# Designing a minibinder for the SIS domain of glutamine–fructose-6-phosphate aminotransferase

The target is the SIS domain of glutamine–fructose-6-phosphate aminotransferase (isomerizing) from Gluconobacter oxydans.

Target sequence: MPFDPAQVPRITITACGSAYYAGMVGRYWLESLARIPVEIDVASEMRYREPPQPDKGVALLISQSGETADTLGVLRSLKKAGQSIVSVLNVEHSTMGRESDLVLGMDAGPEISVASTKAFTAQLSVLAALAIDFARARGT

Starting binder: DEEIEIILEILELLIEIAENADDGDGGEENEKRVEKLIKLLGSVNPEDTYILVALVKSDADGDSREEILETARREIEQYL

Every structure and every change in binding described here comes from a computer prediction, not a measurement.

## 1. Ala21 to Thr

What happens when the binder's loop residue Ala21 becomes Thr? The design ranks about the same as the starting binder, which remains the reference. Neither has a reliable placement on the target, so there are no contacts to compare.

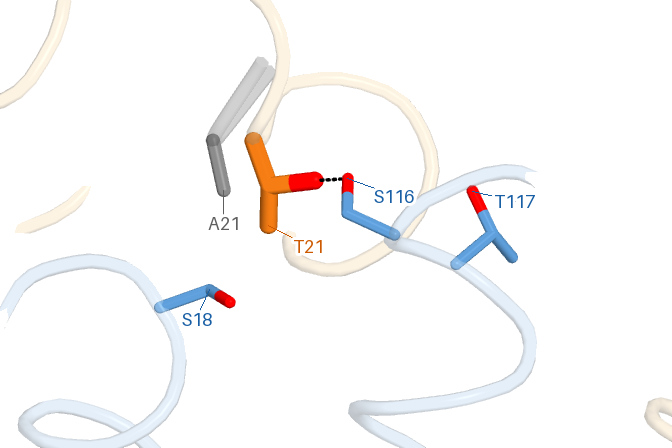
Ala21 to Thr near target Ser18, Ser116 and Thr117, with the old side chain gray, the new one orange and target residues blue. The close-ups each come from a single predicted structure, whose polar contacts are dashed; some don't hold up in repeat predictions, and the text doesn't count them.

## 2. Leu41 to His

How does His fare in place of Leu41, in the binder's second helix? It ranks worse and is dropped. His is more polar than Leu, but with both poses uncertain, contacts cannot explain the result.

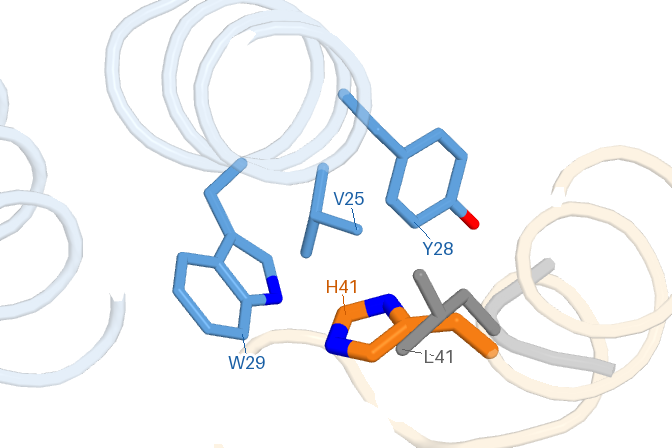
Leu41 to His, with target Val25, Tyr28 and Trp29.

## 3. Pro46 to Ile

And Ile for Pro46, in the third helix? This design outperforms the reference in silico and replaces it. A credible pose emerges, with Ile46 resting against target Trp29, Leu33 and Ala128. The branched hydrocarbon probably anchors the binder on this nonpolar patch.

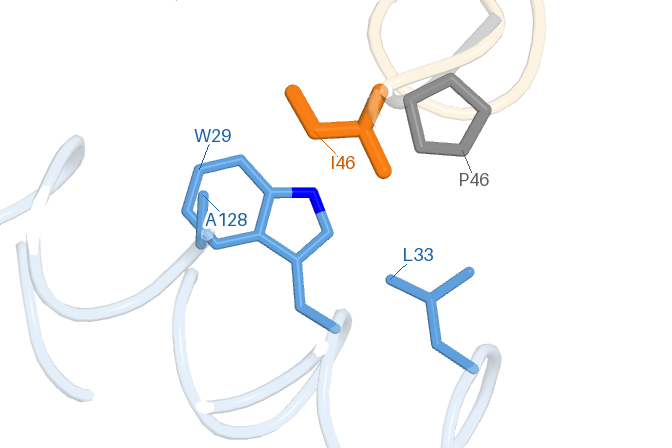
Pro46 to Ile by target Trp29, Leu33 and Ala128, with the old binder overlaid on the new pose.

## 4. Gly27 to Gln

Does changing Gly27 to Gln in the second helix matter? The ranking holds about level, so Gly stays. Despite its added length, Gln only grazes target Tyr21, just as Gly does.

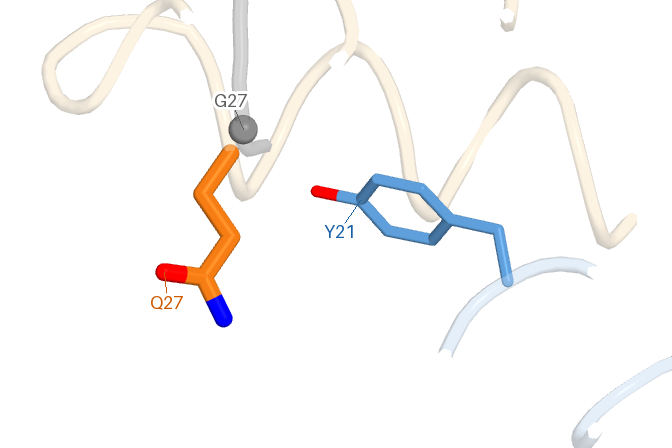
Gly27 to Gln, with target Tyr21.

## 5. Ala21 to Val

What about Val at loop position 21? It ties roughly with the reference and is not kept. Ala21 touches target Ser18, and Val reaches Tyr21 as well. Evidently an extra contact need not improve a design.

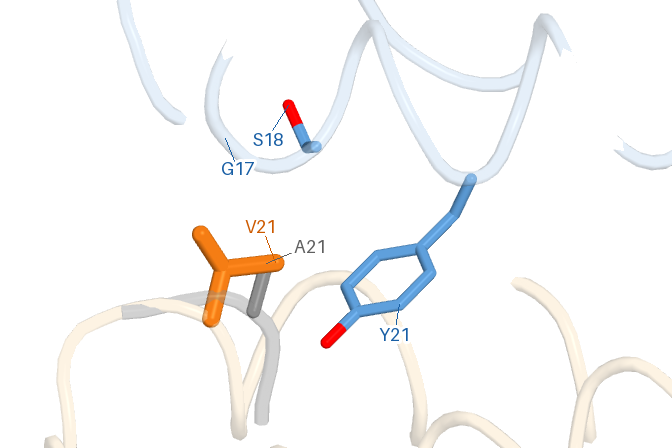
Ala21 to Val, with target Gly17, Ser18 and Tyr21.

## 6. Glu47 to Met and Leu55 to Asn

What follows when the third helix takes both Glu47 to Met and Leu55 to Asn? The pair underperforms in silico and is discarded. Glu47 lies against target Ile132, which Met merely brushes, and polar Asn gives up Leu55's contact with target Thr121. Either loss could outweigh the new contact between binder Tyr50 and target Ser125.

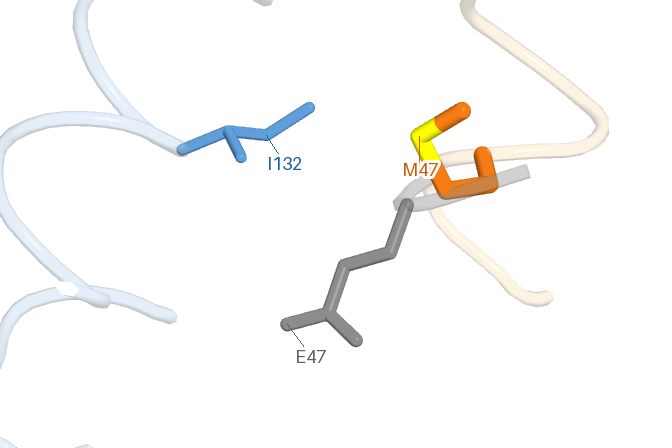
Glu47 to Met, with target Ile132.

## 7. Gly42 to Leu

How does the second helix respond to Gly42 to Leu? The design ranks worse, and Gly is retained. The backbone of Gly42 hydrogen-bonds to target Tyr28, whereas with Leu the pose becomes uncertain. So close an approach may leave little room for a side chain.

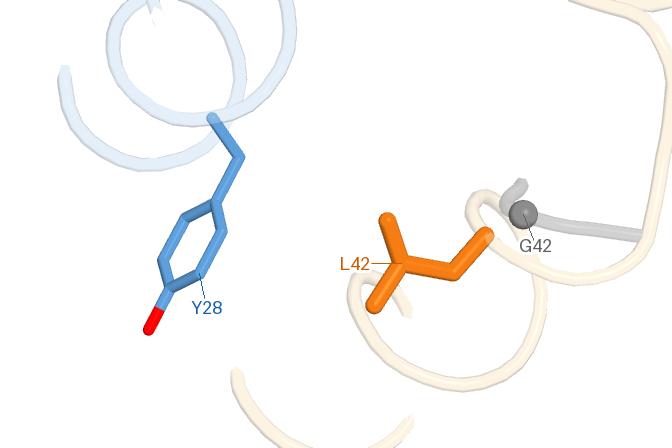
Gly42 to Leu, with target Tyr28.

## 8. Leu14 to Ile and Ala18 to Arg

What do Leu14 to Ile and Ala18 to Arg do in the first helix? Together they leave the ranking about even, and neither is adopted. Ile keeps Leu's contacts with target Phe120 and Leu124 but loses Thr121. Ala18 touches target Thr117 and Phe120, while Arg lies against Phe120 and Lys118, bringing positive charges together.

The pose also shifts. Binder Gly27, Leu37 and Ile38 gain contacts as Ile17, Ala21 and Leu41 lose them, and these changes may cancel out.

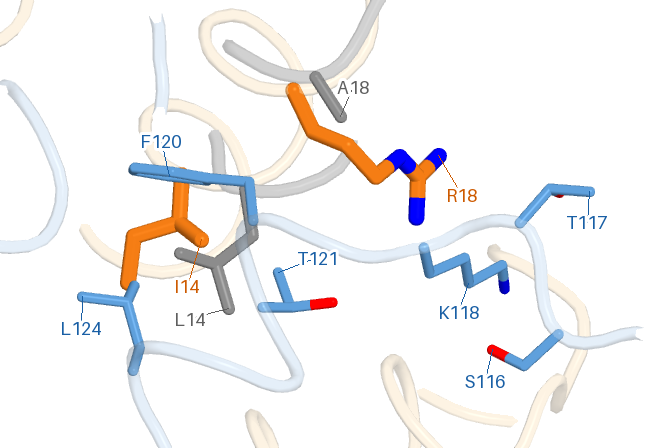
Ala18 to Arg and Leu14 to Ile, with target Ser116, Thr117, Lys118, Phe120, Thr121 and Leu124.

## 9. Ile15 to Leu and Leu41 to Gln

Where does Ile15 to Leu in the first helix, paired with Leu41 to Gln, leave the design? It ranks far worse and is set aside. In the reference, Ile15 skims target Thr117 and Leu41 presses on Trp29, but the new design has no dependable pose. Since His41 also underperforms, a polar residue at 41 is the likelier cause, though Leu15 may contribute.

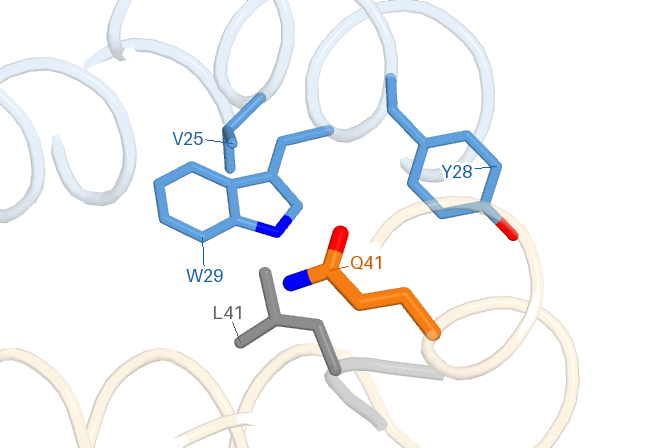
Leu41 to Gln, with target Val25, Tyr28 and Trp29.

## 10. Ile46 to Ala

What if Ile46 becomes Ala? The design underperforms in silico, so Ile stays. Ile's fit against target Trp29, Leu33 and Ala128 gives way to an uncertain pose. Like Pro, Ala seems too short to fill this patch.

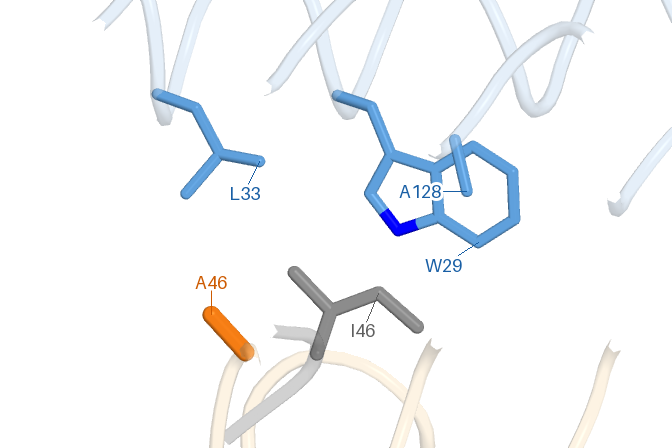
Ile46 to Ala by target Trp29, Leu33 and Ala128, with the variant overlaid on the earlier pose.

## 11. Val34 to Ala

And Ala in place of Val34, in the second helix? This ranks far worse and is rejected. Val34 nestles against target Tyr21 and Met24, and without its two methyl groups the binder has no clear placement. That points to an important nonpolar anchor.

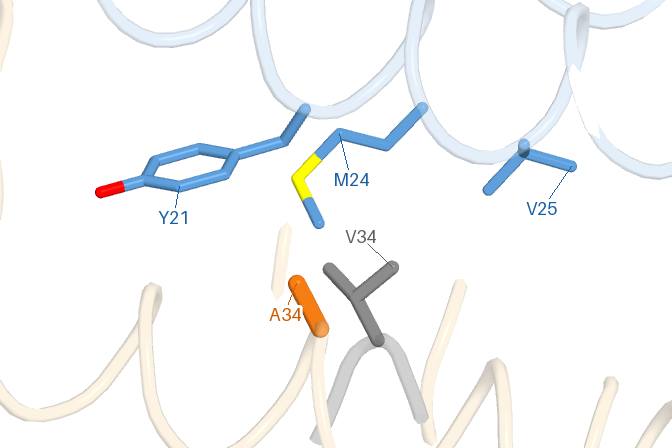
Val34 to Ala, with target Tyr21, Met24 and Val25.

## 12. Val34 to Glu and Ile38 to Tyr

How do Val34 to Glu and Ile38 to Tyr fare together in that helix? They underperform by a wide margin in silico, and the reference stands. Val34's contacts with target Tyr21 and Met24, and Ile38's with Tyr28, dissolve into an unreliable pose. Losing Val34 may suffice, as Ala34 suggests, so the effect of the bulkier Tyr38 is unknown.

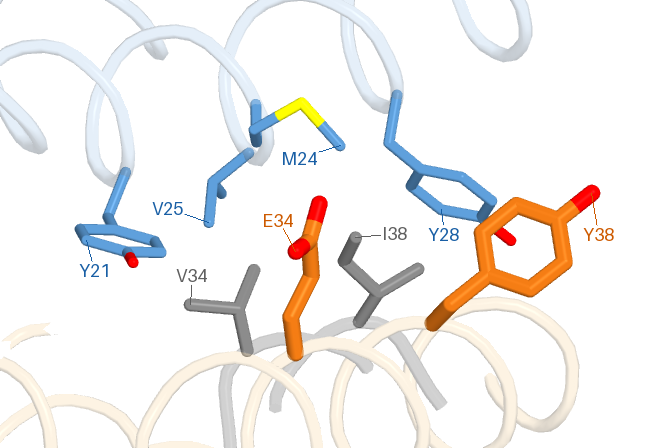
Val34 to Glu and Ile38 to Tyr, with target Tyr21, Met24, Val25 and Tyr28.

## 13. Ala18 to Thr

Does Thr at position 18 of the first helix alter things? The ranking hardly moves, and Ala remains. Thr keeps Ala's contacts with target Thr117 and Phe120, reaches Ser116 and hydrogen-bonds to Thr117. Meanwhile binder Leu14 loses target Leu124, perhaps offsetting the gain.

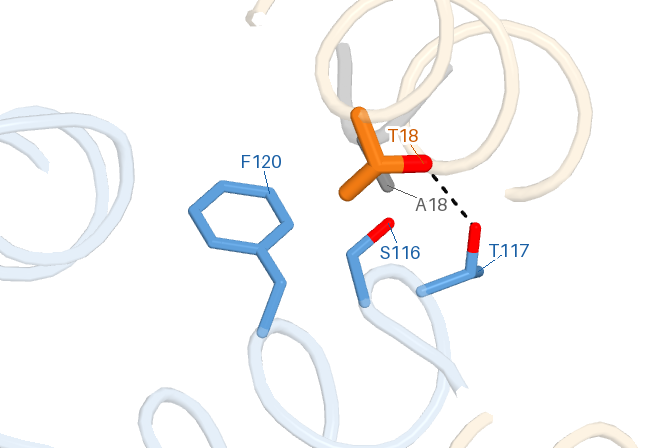
Ala18 to Thr, with target Ser116, Thr117 and Phe120.

## 14. Thr49 to Ile

What comes of Thr49 to Ile in the third helix? The design ranks better and becomes the reference. Thr makes no lasting contact, whereas Ile settles against target Trp29, Leu124 and Ser125, a largely nonpolar surface that plausibly prefers hydrocarbon to a hydroxyl. Binder Ala18, Ile38 and Tyr50 also gain target Ser116, Val25 and Ser125 respectively, while Leu14 loses target Leu124.

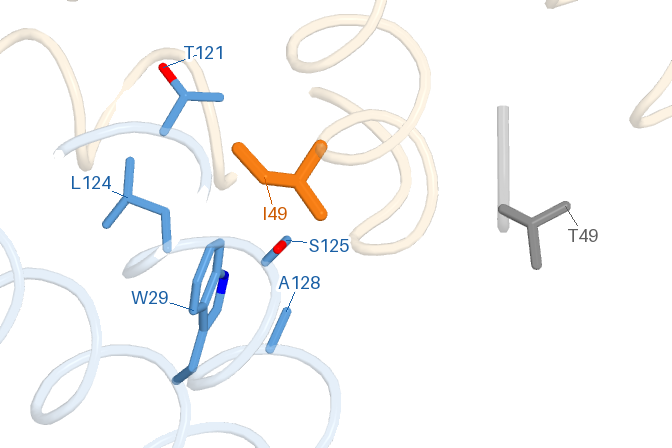
Thr49 to Ile by target Trp29, Thr121, Leu124, Ser125 and Ala128, with the old binder overlaid on the new pose.

## 15. Gly27 to Arg and Ser58 to Lys

What is the effect of Gly27 to Arg combined with Ser58 to Lys, in the third helix? The pair greatly outperforms the reference in silico, and both are carried forward. Arg lies against target Tyr21, which Gly only grazes, while neither Ser nor Lys at 58 engages the target consistently. Binder Glu31 gains target Met24, Asp59 hydrogen-bonds through its backbone to target Lys118, and Ile49 loses target Trp29.

Arg's long, flat-ended side chain may suit the aromatic ring in a way that Gln does not. Lys58 could act indirectly, however, so neither replacement can take sole credit.

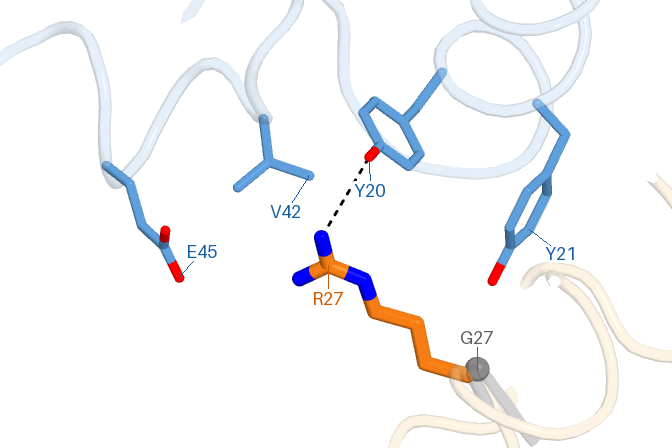
Gly27 to Arg, with target Tyr20, Tyr21, Val42 and Glu45.

## 16. Glu2 to Arg

How does the charge reversal Glu2 to Arg, in the first helix, play out? It ranks level with the reference, or nearly so, and is not kept. Neither side chain holds a contact with the target. Elsewhere, binder Glu31 reaches target Tyr21 and Ile49 regains Trp29, without apparent benefit.

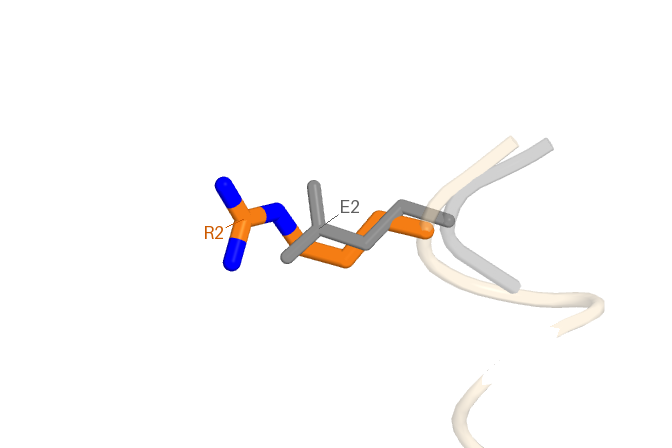
Glu2 to Arg, with no target residue near enough to draw.

## 17. Gly42 to Ser and Val53 to Leu

What results from Gly42 to Ser together with Val53 to Leu, in the third helix? The design ranks far worse, leaving the reference unchanged. Ser, like Gly here, only skims target Tyr28. Val53 touches target Thr121, and the longer Leu spreads onto Leu124 and Ser125, both of which binder Ile49 loses. Binder Ile38 also loses target Val25.

New contacts from binder Ala21 to target Tyr21, and a hydrogen bond from binder Lys57 to the backbone of target Met106, do not compensate. Leu53 may crowd out Ile49, but Ser42 could also be responsible.

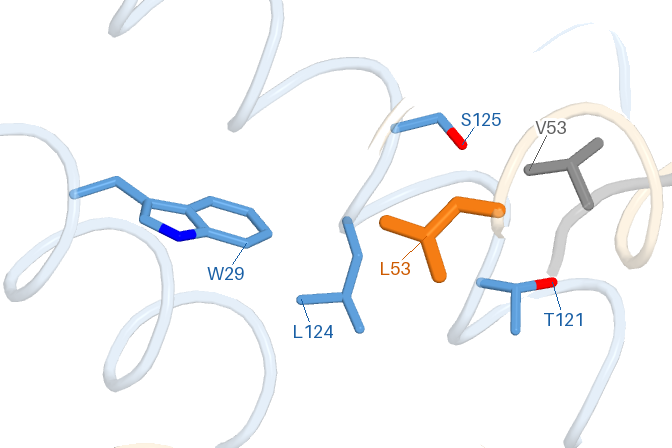
Val53 to Leu, with target Trp29, Thr121, Leu124 and Ser125.

## What the predictions favor for this target

Design 15 is the best overall, ranking far better than the start, with a confidently predicted interface. It carries Pro46 to Ile, Thr49 to Ile, Gly27 to Arg and Ser58 to Lys.

Final binder: DEEIEIILEILELLIEIAENADDGDGREENEKRVEKLIKLLGSVNIEDIYILVALVKKDADGDSREEILETARREIEQYL

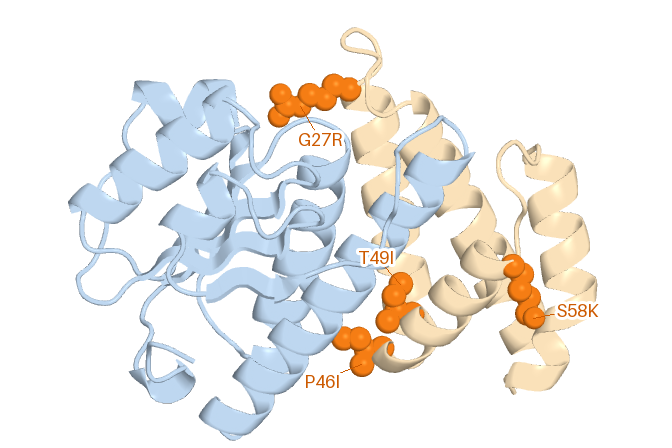
The final complex, with the target pale blue, the binder pale orange and side chains that differ from the start as orange spheres.

The predictions favor medium-sized nonpolar side chains along the target's helices. The best-supported binder positions are Val34 on target Tyr21 and Met24, Leu41 on Trp29, Ile46 on Trp29, Ala128 and Ile132, and Ile49 on Leu124 and Ser125. Binder Leu14 and Ile17 cover target Phe120, while Ile38 covers Val25 and Tyr28.

Around this core, the modelled interface places binder Arg27, favored together with Lys58, against target Tyr21. Target Lys118 receives a backbone hydrogen bond from binder Asp59 and forms a salt bridge with Asp61. Binder positions 2, 18 and 21 tolerate the replacements tried.

The predictions argue against shrinking binder residues 34 or 46, making 41 polar, or adding bulk at 42. Polar Asn55, charged Glu34, bulky Tyr38 and longer Leu53 also warrant caution, although each appears only as part of an underperforming pair.